# Nanobody design review: a DUF3793 domain-containing protein

A tryptophan on a helix near the target's N-terminus is the landmark of this site, which also takes in a neighbouring strand and several loops. The target is a DUF3793 domain-containing protein from Eubacteriales, possibly one domain of it, and the binder is a 125-residue nanobody. Nothing here is measured: all structures and effects on binding are model predictions.

Target: MMECFCKSDTEEFMGWFVQLIAPVLTGAKPAEILSFPNNEKHKARLASIKTCIKLNSKLSFNEFSYCTKCTKLLIYNPNILDETLRDKRNIRFLIEQGYPREYSMDAFIKELMFKMQNGIIPDEIGVFLGYPLKDVMGFIGHASLKLTKVNGWRVYGDPRISDKKYNDFMEAKESIKKMLVHNSPNNILAVV

Starting nanobody: QVQLVESGGGLVQAGGSLRLSCAASGRTLSNSQYGWFRQAPGKEREFVAAIIWSGGLTYYADSVKGRFTISRDNAKNTVYLQMNSLKPEDTAVYYCAARIFASVFSPDGDVYDYWGQGTQVTVSS

Structure prediction before any mutation:
């Protein structure tokens, strides 16, 4: 079916999108992964998103697809993701999960993408997405951490660090929502 | 990696209300997406509503806008569908569905990775 795209539909879609990735845009989160169905409407939307991200000097992306239903888009701030992955505890944990012994952000991203083949979600993905290491380790069964709550992700042990992350993500989303009152979504994606 | 259990279905007269619940367990990310779908006998499954877990972004099918509300309760890890002003054409099995990575747009059921068993809703005239 040929999809008909009108101006208001496109702007509404992009408004929804920038709110969804707001924590990455503002630097509160190192990365986000999204899925796009493989059809003409979403191919056009994905192309528009990639064009806007290319204009943003703080953002990068990798596009990958290992199944026929969806294309995955990894959107990240390279500086913040690099800082996140270089943390000594995170590197040690990721090496234990089979990541290369010699750190390189690109090599670690490539390994993550390789592990996601056929729609597999690696247990350690939360490290790349900026969740506290304790919550990632608790989810996979390391240590004697107990589930404390579910608040966007499964939180283990002392919730204070996790609550701060949650609040940071929500503040980022609220900040972008406020910007949308006076700014186009495409401009926000390209320059924030 | 996600298990979904629906409840709250039943028989109700036209004009009435029901609240469906979907208890979720397993992996959740801040942008995980949860949806409600329904399927009437002999018809294709259709999208009803969706919510992104964090931030509460929602989307509704045109046929239910203004009558149905999707919501979430973080403490209970539960997604709700409040259905008001019910009509006989709302009669269907209602399914909860989830995907770990949000689809920016899609009401397409084929992109949801996890599904509940369904709960029957019957609206009598």
């Amino acid at each position: 079916m040929m999809e008909c795209f009108c101006k208001s539909d496109t702007e509404e879609f992009m408004g929804w999108f920038v709110q969804l990735i707001a924590p990455v845009l503002t630097g509160a989160k190192p990365a986000e992964i999204l899925s796009f169905p493989n059809n003409e409407k979403h191919k056009a939307r994905l192309a528009s998103i990639k064009t806007c991200i290319k204009l943003n000097s703080k953002l990068s992306f990798n596009e990958f697809s290992y199944c026929t239903k969806c294309t995955k888009l990894l959107i990240y701030n390279p500086n913040i993701l690099d800082e996140t992955l270089r943390d000594k505890r995170n590197i040690r944990f990721l090496i234990e999960q089979g990541y290369p012994r010699e750190y390189s952000m690109d090599a670690f991203i490539k390994e993550l993408m390789f592990k996601m083949q056929n729609g597999i979600i690696p247990d350690e993905i939360g490290v790349f997405l900026g969740y506290p290491l304790k919550d990632v380790m608790g989810f996979i069964g390391h240590a004697s951490l107990k589930l404390t709550k579910v608040n966007g992700w499964r939180v283990y042990g002392d919730p204070r660090i996790s609550d701060k992350k949650y609040n940071d993500f929500m503040e980022a989303k609220e900040s972008i929502k406020k910007m949308l009152v006076h700014n186009s979504p495409n401009n926000i994606l390209a320059v924030v | 990696q996600v298990q979904l259990v629906e409840s709250g279905g039943g028989l109700v007269q036209a004009g009435g209300s029901l609240r469906l619940s979907c208890a979720a367990s397993g992996r959740t990310l801040s942008n995980s997406q949860y949806g409600w779908f329904r399927q009437a006998p002999g018809k294709e499954r259709e999208f009803v509503a969706a919510i992104i877990w964090s931030g509460g972004l929602t989307y509704y099918a045109d046929s239910v806008k203004g009558r149905f509300t999707i919501s979430r309760d973080n403490a209970k890890n539960t997604v709700y569908l409040q259905m008001n002003s019910l009509k006989p054409e709302d009669t269907a099995v209602y399914y909860c569905a989830a995907r770990i990575f949000a689809s920016v747009f899609s009401p397409d059921g084929d992109v949801y990775d996890y599904w509940g068993q369904g709960t029957q809703v019957t609206v009598s005239s």

Numbering is sequential along each chain, not by an antibody scheme. That tryptophan, target W16, initially meets both CDR2 and CDR3, while CDR1 lies against target Y131 and E32. Each variant is built on and compared with the reference, the best design so far.

## W53S

W53 in CDR2 rests against target G152. With serine tried here, predicted binding drops. No reliable pose emerges, but a broad ring probably covers the exposed glycine backbone better than a small hydroxyl can.

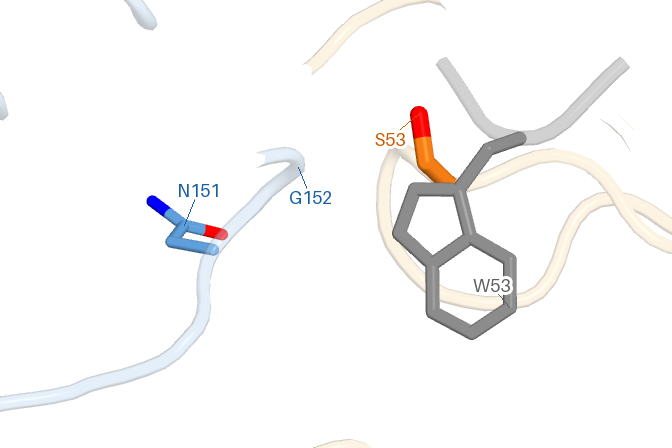
W53S near target N151 and G152, with the old side chain gray, the new one orange and target residues blue. In every panel, a dashed line is a polar contact in that particular model; the text counts only contacts that most of the models share.

## S54I, F101W, A102I and S103M

S54 in CDR2 touches target M170. In CDR3, F101 sits among target I33, L34, K72, M116, I121 and I125, A102 pairs backbones with target S35, and S103 only grazes the surface. With all four changed, the modelled complex seems more loosely bound. Its pose is uncertain. Every replacement is larger, so crowding is plausible, though no single change can be blamed.

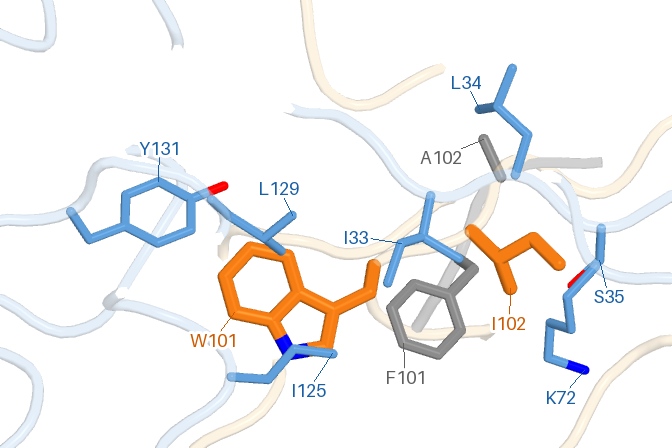
F101W and A102I, with target I33, L34, S35, K72 and I125.

## V104L

V104 in CDR3 contacts target F13, W16 and F36. For this binder, leucine is predicted to help binding, and it enters the reference. L104 keeps F13 and W16 and trades F36 for target F17 and L20. The longer side chain probably fills this hydrophobic patch more fully.

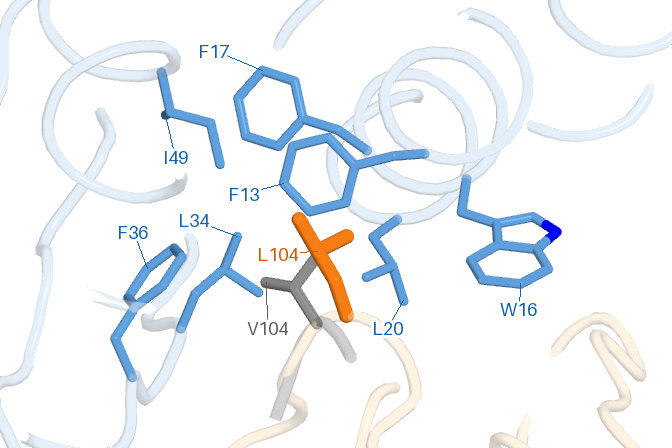
V104L, with target F13, W16, F17, L20 and F36.

## L29F

L29 in CDR1 lies against target L129 and Y131, and its backbone bonds to target G152. For predicted binding, phenylalanine is detrimental in this reference. The binder adopts a different pose, with F29 against target Y131, D135, V136, F139 and W153 and its backbone bonded to target R154. Accommodating the ring may come at the expense of fit elsewhere.

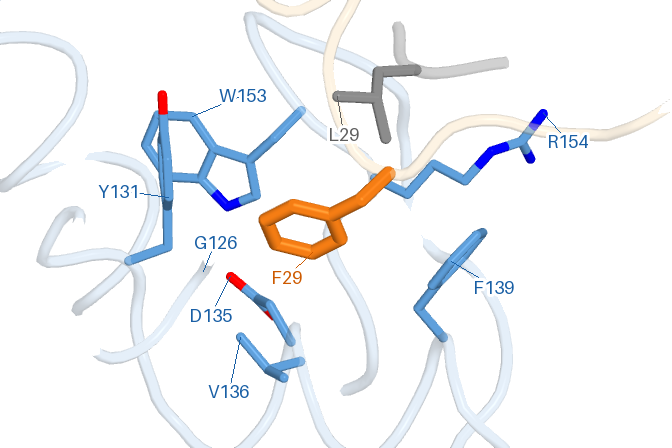
L29F, with target Y131, D135, V136, F139, W153 and R154.

## S54K

This variant changes only S54, the CDR2 residue beside target M170. With lysine in place, binding falls sharply, per the model. No dependable pose results. The position may have little room for a long, charged side chain, particularly near target K173.

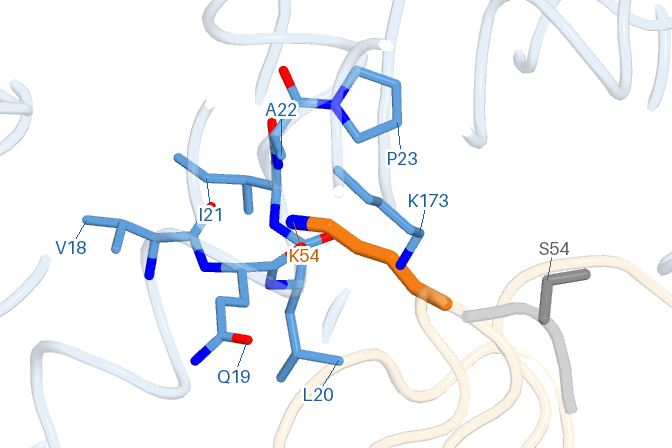
S54K, with target Q19, L20 and K173.

## R27G, Y59K, A102S and D108N

R27 in CDR1 forms a salt bridge with target D123, bonds to target I121's backbone and leans on I121 and F139. Y59 in CDR2 touches target W16. In CDR3, A102 pairs with target S35 and D108 has no lasting partner. With these changes, the modelled complex seems far more loosely bound, and its pose is unresolved. Losing the arginine is a plausible cause, but is not tested alone.

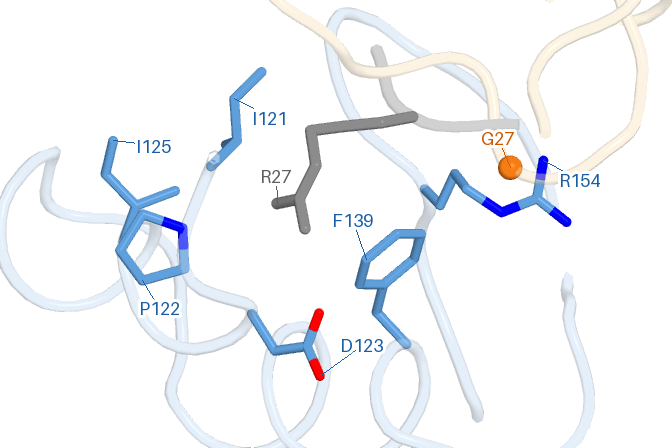
R27G, with target I121, P122, D123 and F139.

## L57R

L57 in CDR2 sits against target Q19 and L20. Arginine is predicted to hinder binding severely. The model finds no convincing pose; a bulky charged group probably suits this largely nonpolar helix face poorly.

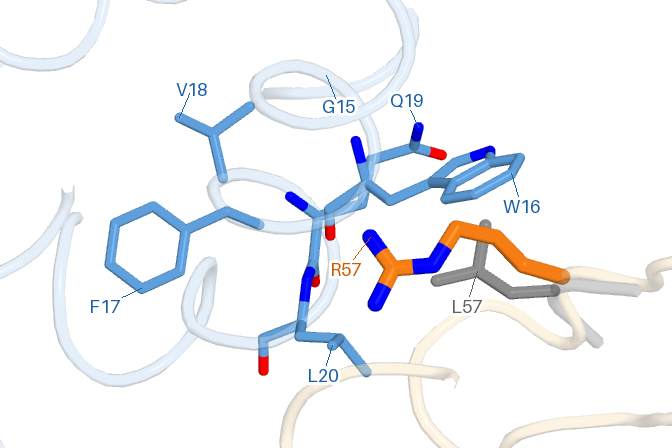
L57R, with target W16, Q19 and L20.

## D108E

D108 in CDR3 makes no consistent target contact. For predicted binding, glutamate is beneficial, and it is carried forward. E108 hydrogen-bonds to target N39, probably thanks to its extra methylene. Elsewhere, binder F105 gains target E12 and F13, binder S54's backbone bonds to target K173, and binder R99 loses its bond to target S35.

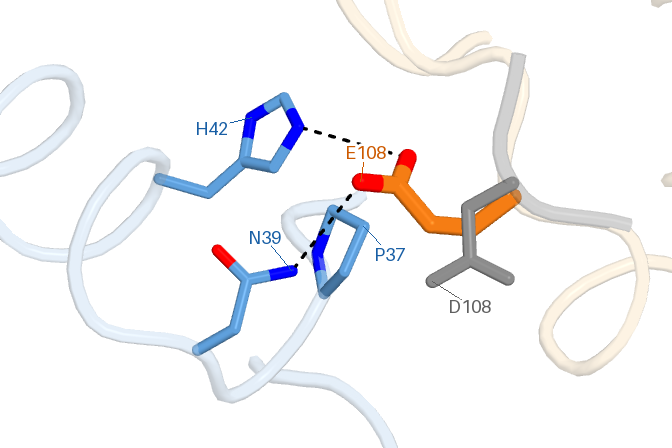
D108E, with target P37, N39 and H42.

## N31G

N31 in CDR1 hydrogen-bonds to target E32, K173 and the backbone of L20. With glycine tried, computed binding drops steeply. No pose is trustworthy. The likely loss is the amide, which can donate and accept hydrogen bonds at once.

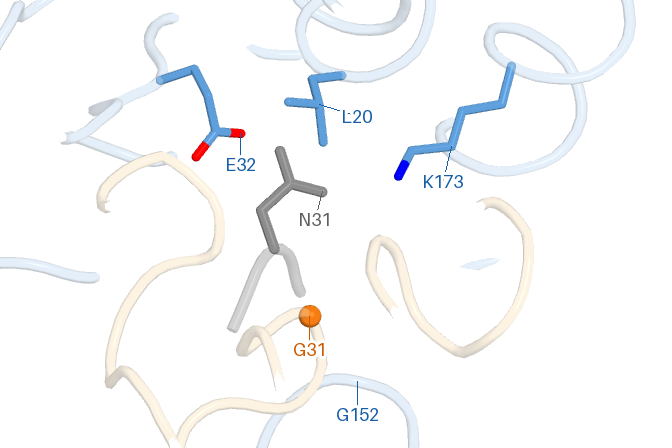
N31G, with target L20, E32 and K173.

## N31R, A102L, S103A and V111K

N31 holds the same polar network. In CDR3, A102 touches target L20, A102 and S103 bond to target S35's backbone, and V111 rests on target P37. With all four replaced, the modelled complex seems much more loosely bound and has no reliable pose. Disrupting N31's bonds could be enough, though the other changes may contribute.

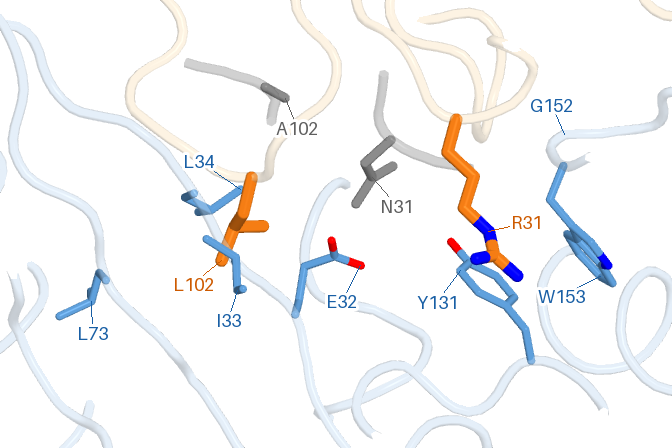
N31R and A102L, with target E32, I33, L34 and Y131.

## S30D

S30 in CDR1 touches and hydrogen-bonds to target Y131 and pairs backbones with target G152. Aspartate is predicted to help binding and joins the reference. D30 keeps those interactions, adds a salt bridge to target K29 and packs against target G152, W153 and F169. These gains apparently outweigh the like charge of nearby target E32.

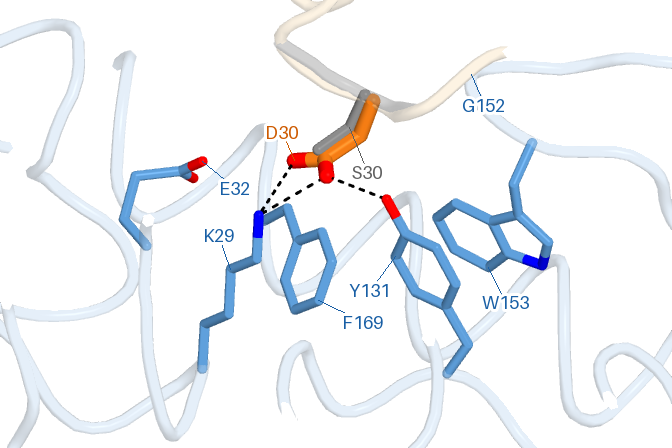
S30D, with target K29, E32, Y131, G152, W153 and F169.

## N31S

Binder N31 still links target L20, E32 and K173. For predicted binding, serine is strongly detrimental. The pose is undetermined, but polarity alone seems insufficient: a short hydroxyl probably cannot span the amide's partners.

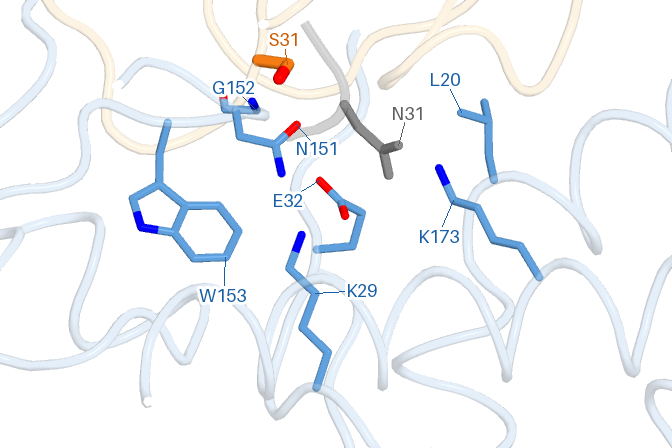
N31S, with target L20, E32 and K173.

## L29F, G55V, P107E and V111I

L29 contacts target L129, Y131 and G152, while G55 in CDR2 only brushes target Y166, M170 and K173. In CDR3, P107 has no steady partner and V111 touches target P37. With these changes tried together, predicted binding rises, and all four are kept.

F29 lies against target I125 and Y131, and V55 against target W16, Q19, L20 and K173. I111 keeps P37, and E107 has no regular contact. Binder D30's salt bridge moves from target K29 to K173, which binder S54's side chain now also bonds to. V55's added packing is an appealing explanation, but is not isolated. Since L29F fared worse alone in an earlier reference, it may be context-dependent or simply offset by its companions.

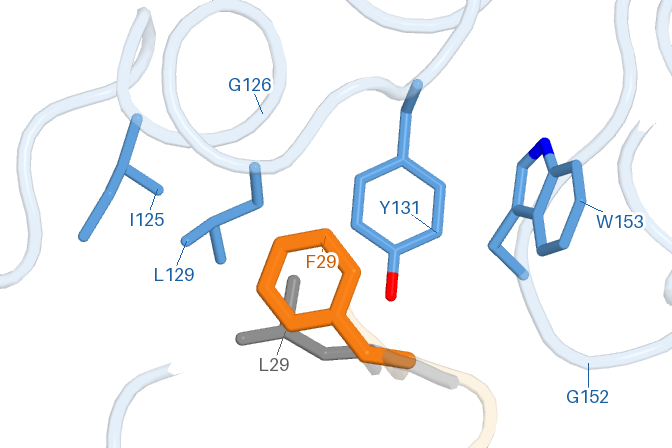
L29F, with target I125, L129, Y131 and G152.

## N31Y

N31 retains its bonds to target L20, E32 and K173 in the updated reference. With tyrosine, the modelled complex seems far more loosely bound. No credible pose appears. Smaller and larger replacements both fare badly, suggesting a need for asparagine's particular reach and bonding pattern.

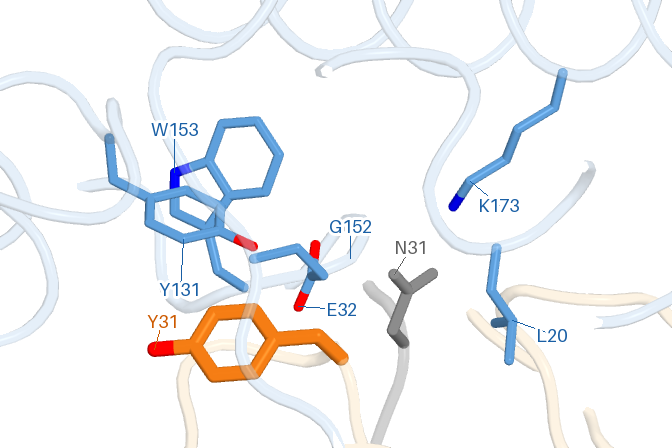
N31Y, with target L20, E32, Y131 and K173.

## I52V, G56P, F101Y and L104M

In CDR2, I52 contacts target L20 and G56 skims target W16. F101 sits among target I33, K72, I121 and I125, and L104 against target F13, W16, F17 and L20. Together, the changes are predicted to hinder binding greatly.

V52 nearly loses L20, and P56, M104 and the unchanged V55 all lose W16. Y101 gains hydrogen bonds to target S35 and K72 but gives up I125. Thinner hydrophobic packing may outweigh the new bonds, though individual effects cannot be separated.

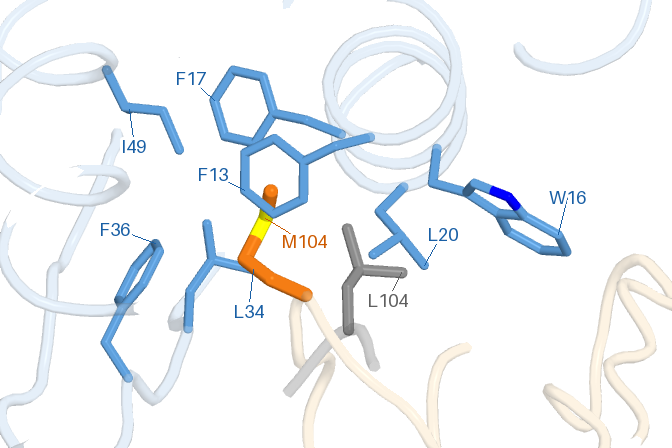
L104M, with target F13, W16, F17, L20 and F36.

## F105L

F105 in CDR3 contacts target E12, F13 and W16. For predicted binding, leucine is about neutral, so the reference stands. L105 keeps E12 and F13 without reaching W16, suggesting that the ring is dispensable here.

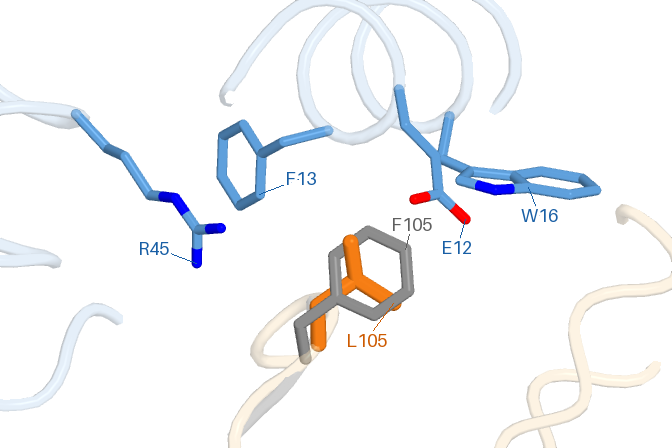
F105L, with target E12, F13 and W16.

## S54D

Binder S54 hydrogen-bonds to target K173. With aspartate tried, binding drops sharply, per the model. D54 forms a salt bridge with K173, but binder V55 loses target W16 and L20, and binder N31 loses its packing on L20. Since lysine also fares badly, the position probably prefers a small, uncharged residue that leaves neighbouring packing intact.

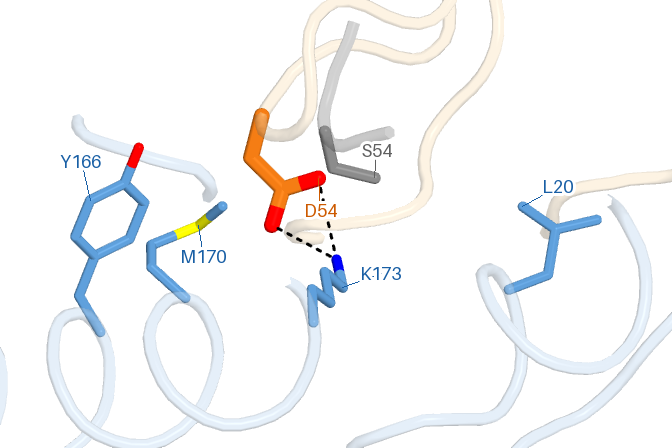
S54D, with target L20, Y166, M170 and K173.

## The resulting design

The best design carries L29F, S30D, G55V, V104L, P107E, D108E and V111I. It is predicted to bind far better than the starting nanobody, with a confidently modelled interface.

Final sequence: QVQLVESGGGLVQAGGSLRLSCAASGRTFDNSQYGWFRQAPGKEREFVAAIIWSVGLTYYADSVKGRFTISRDNAKNTVYLQMNSLKPEDTAVYYCAARIFASLFSEEGDIYDYWGQGTQVTVSS

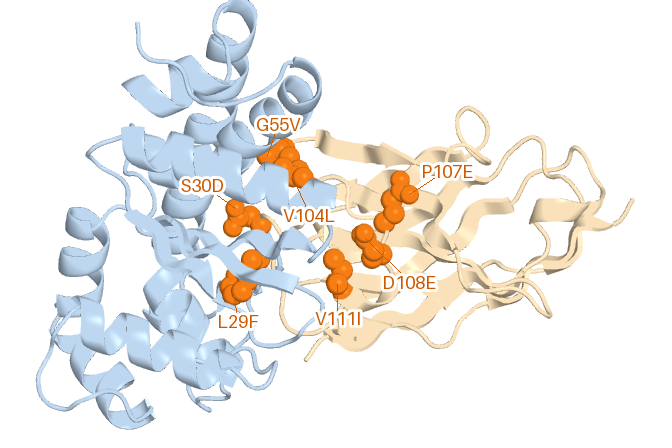
The final complex, with the target pale blue, the binder pale orange and the changed side chains as orange spheres.

## What this target wants

The predictions favor hydrophobic cover of target F13, W16, F17 and L20, supplied by leucine at binder position 104 with I52, V55 and L57 alongside. Binder F101 occupies a second patch around target I33, I121 and I125, although it is never changed alone. Position 105 accepts leucine or phenylalanine.

Among polar contacts, they favor asparagine at binder position 31 most clearly, bridging target L20, E32 and K173. Aspartate suits position 30, near the target's lysines, and glutamate at 108 reaches target N39. Tryptophan is preferred to serine at 53. Binder R27's salt bridge to target D123 and A102's backbone pairing with target S35 are worth preserving, on less direct evidence.

The predictions argue against replacing binder N31, placing either charge at 54, putting arginine at 57, or accepting a new polar bond at the cost of packing on target W16 and L20.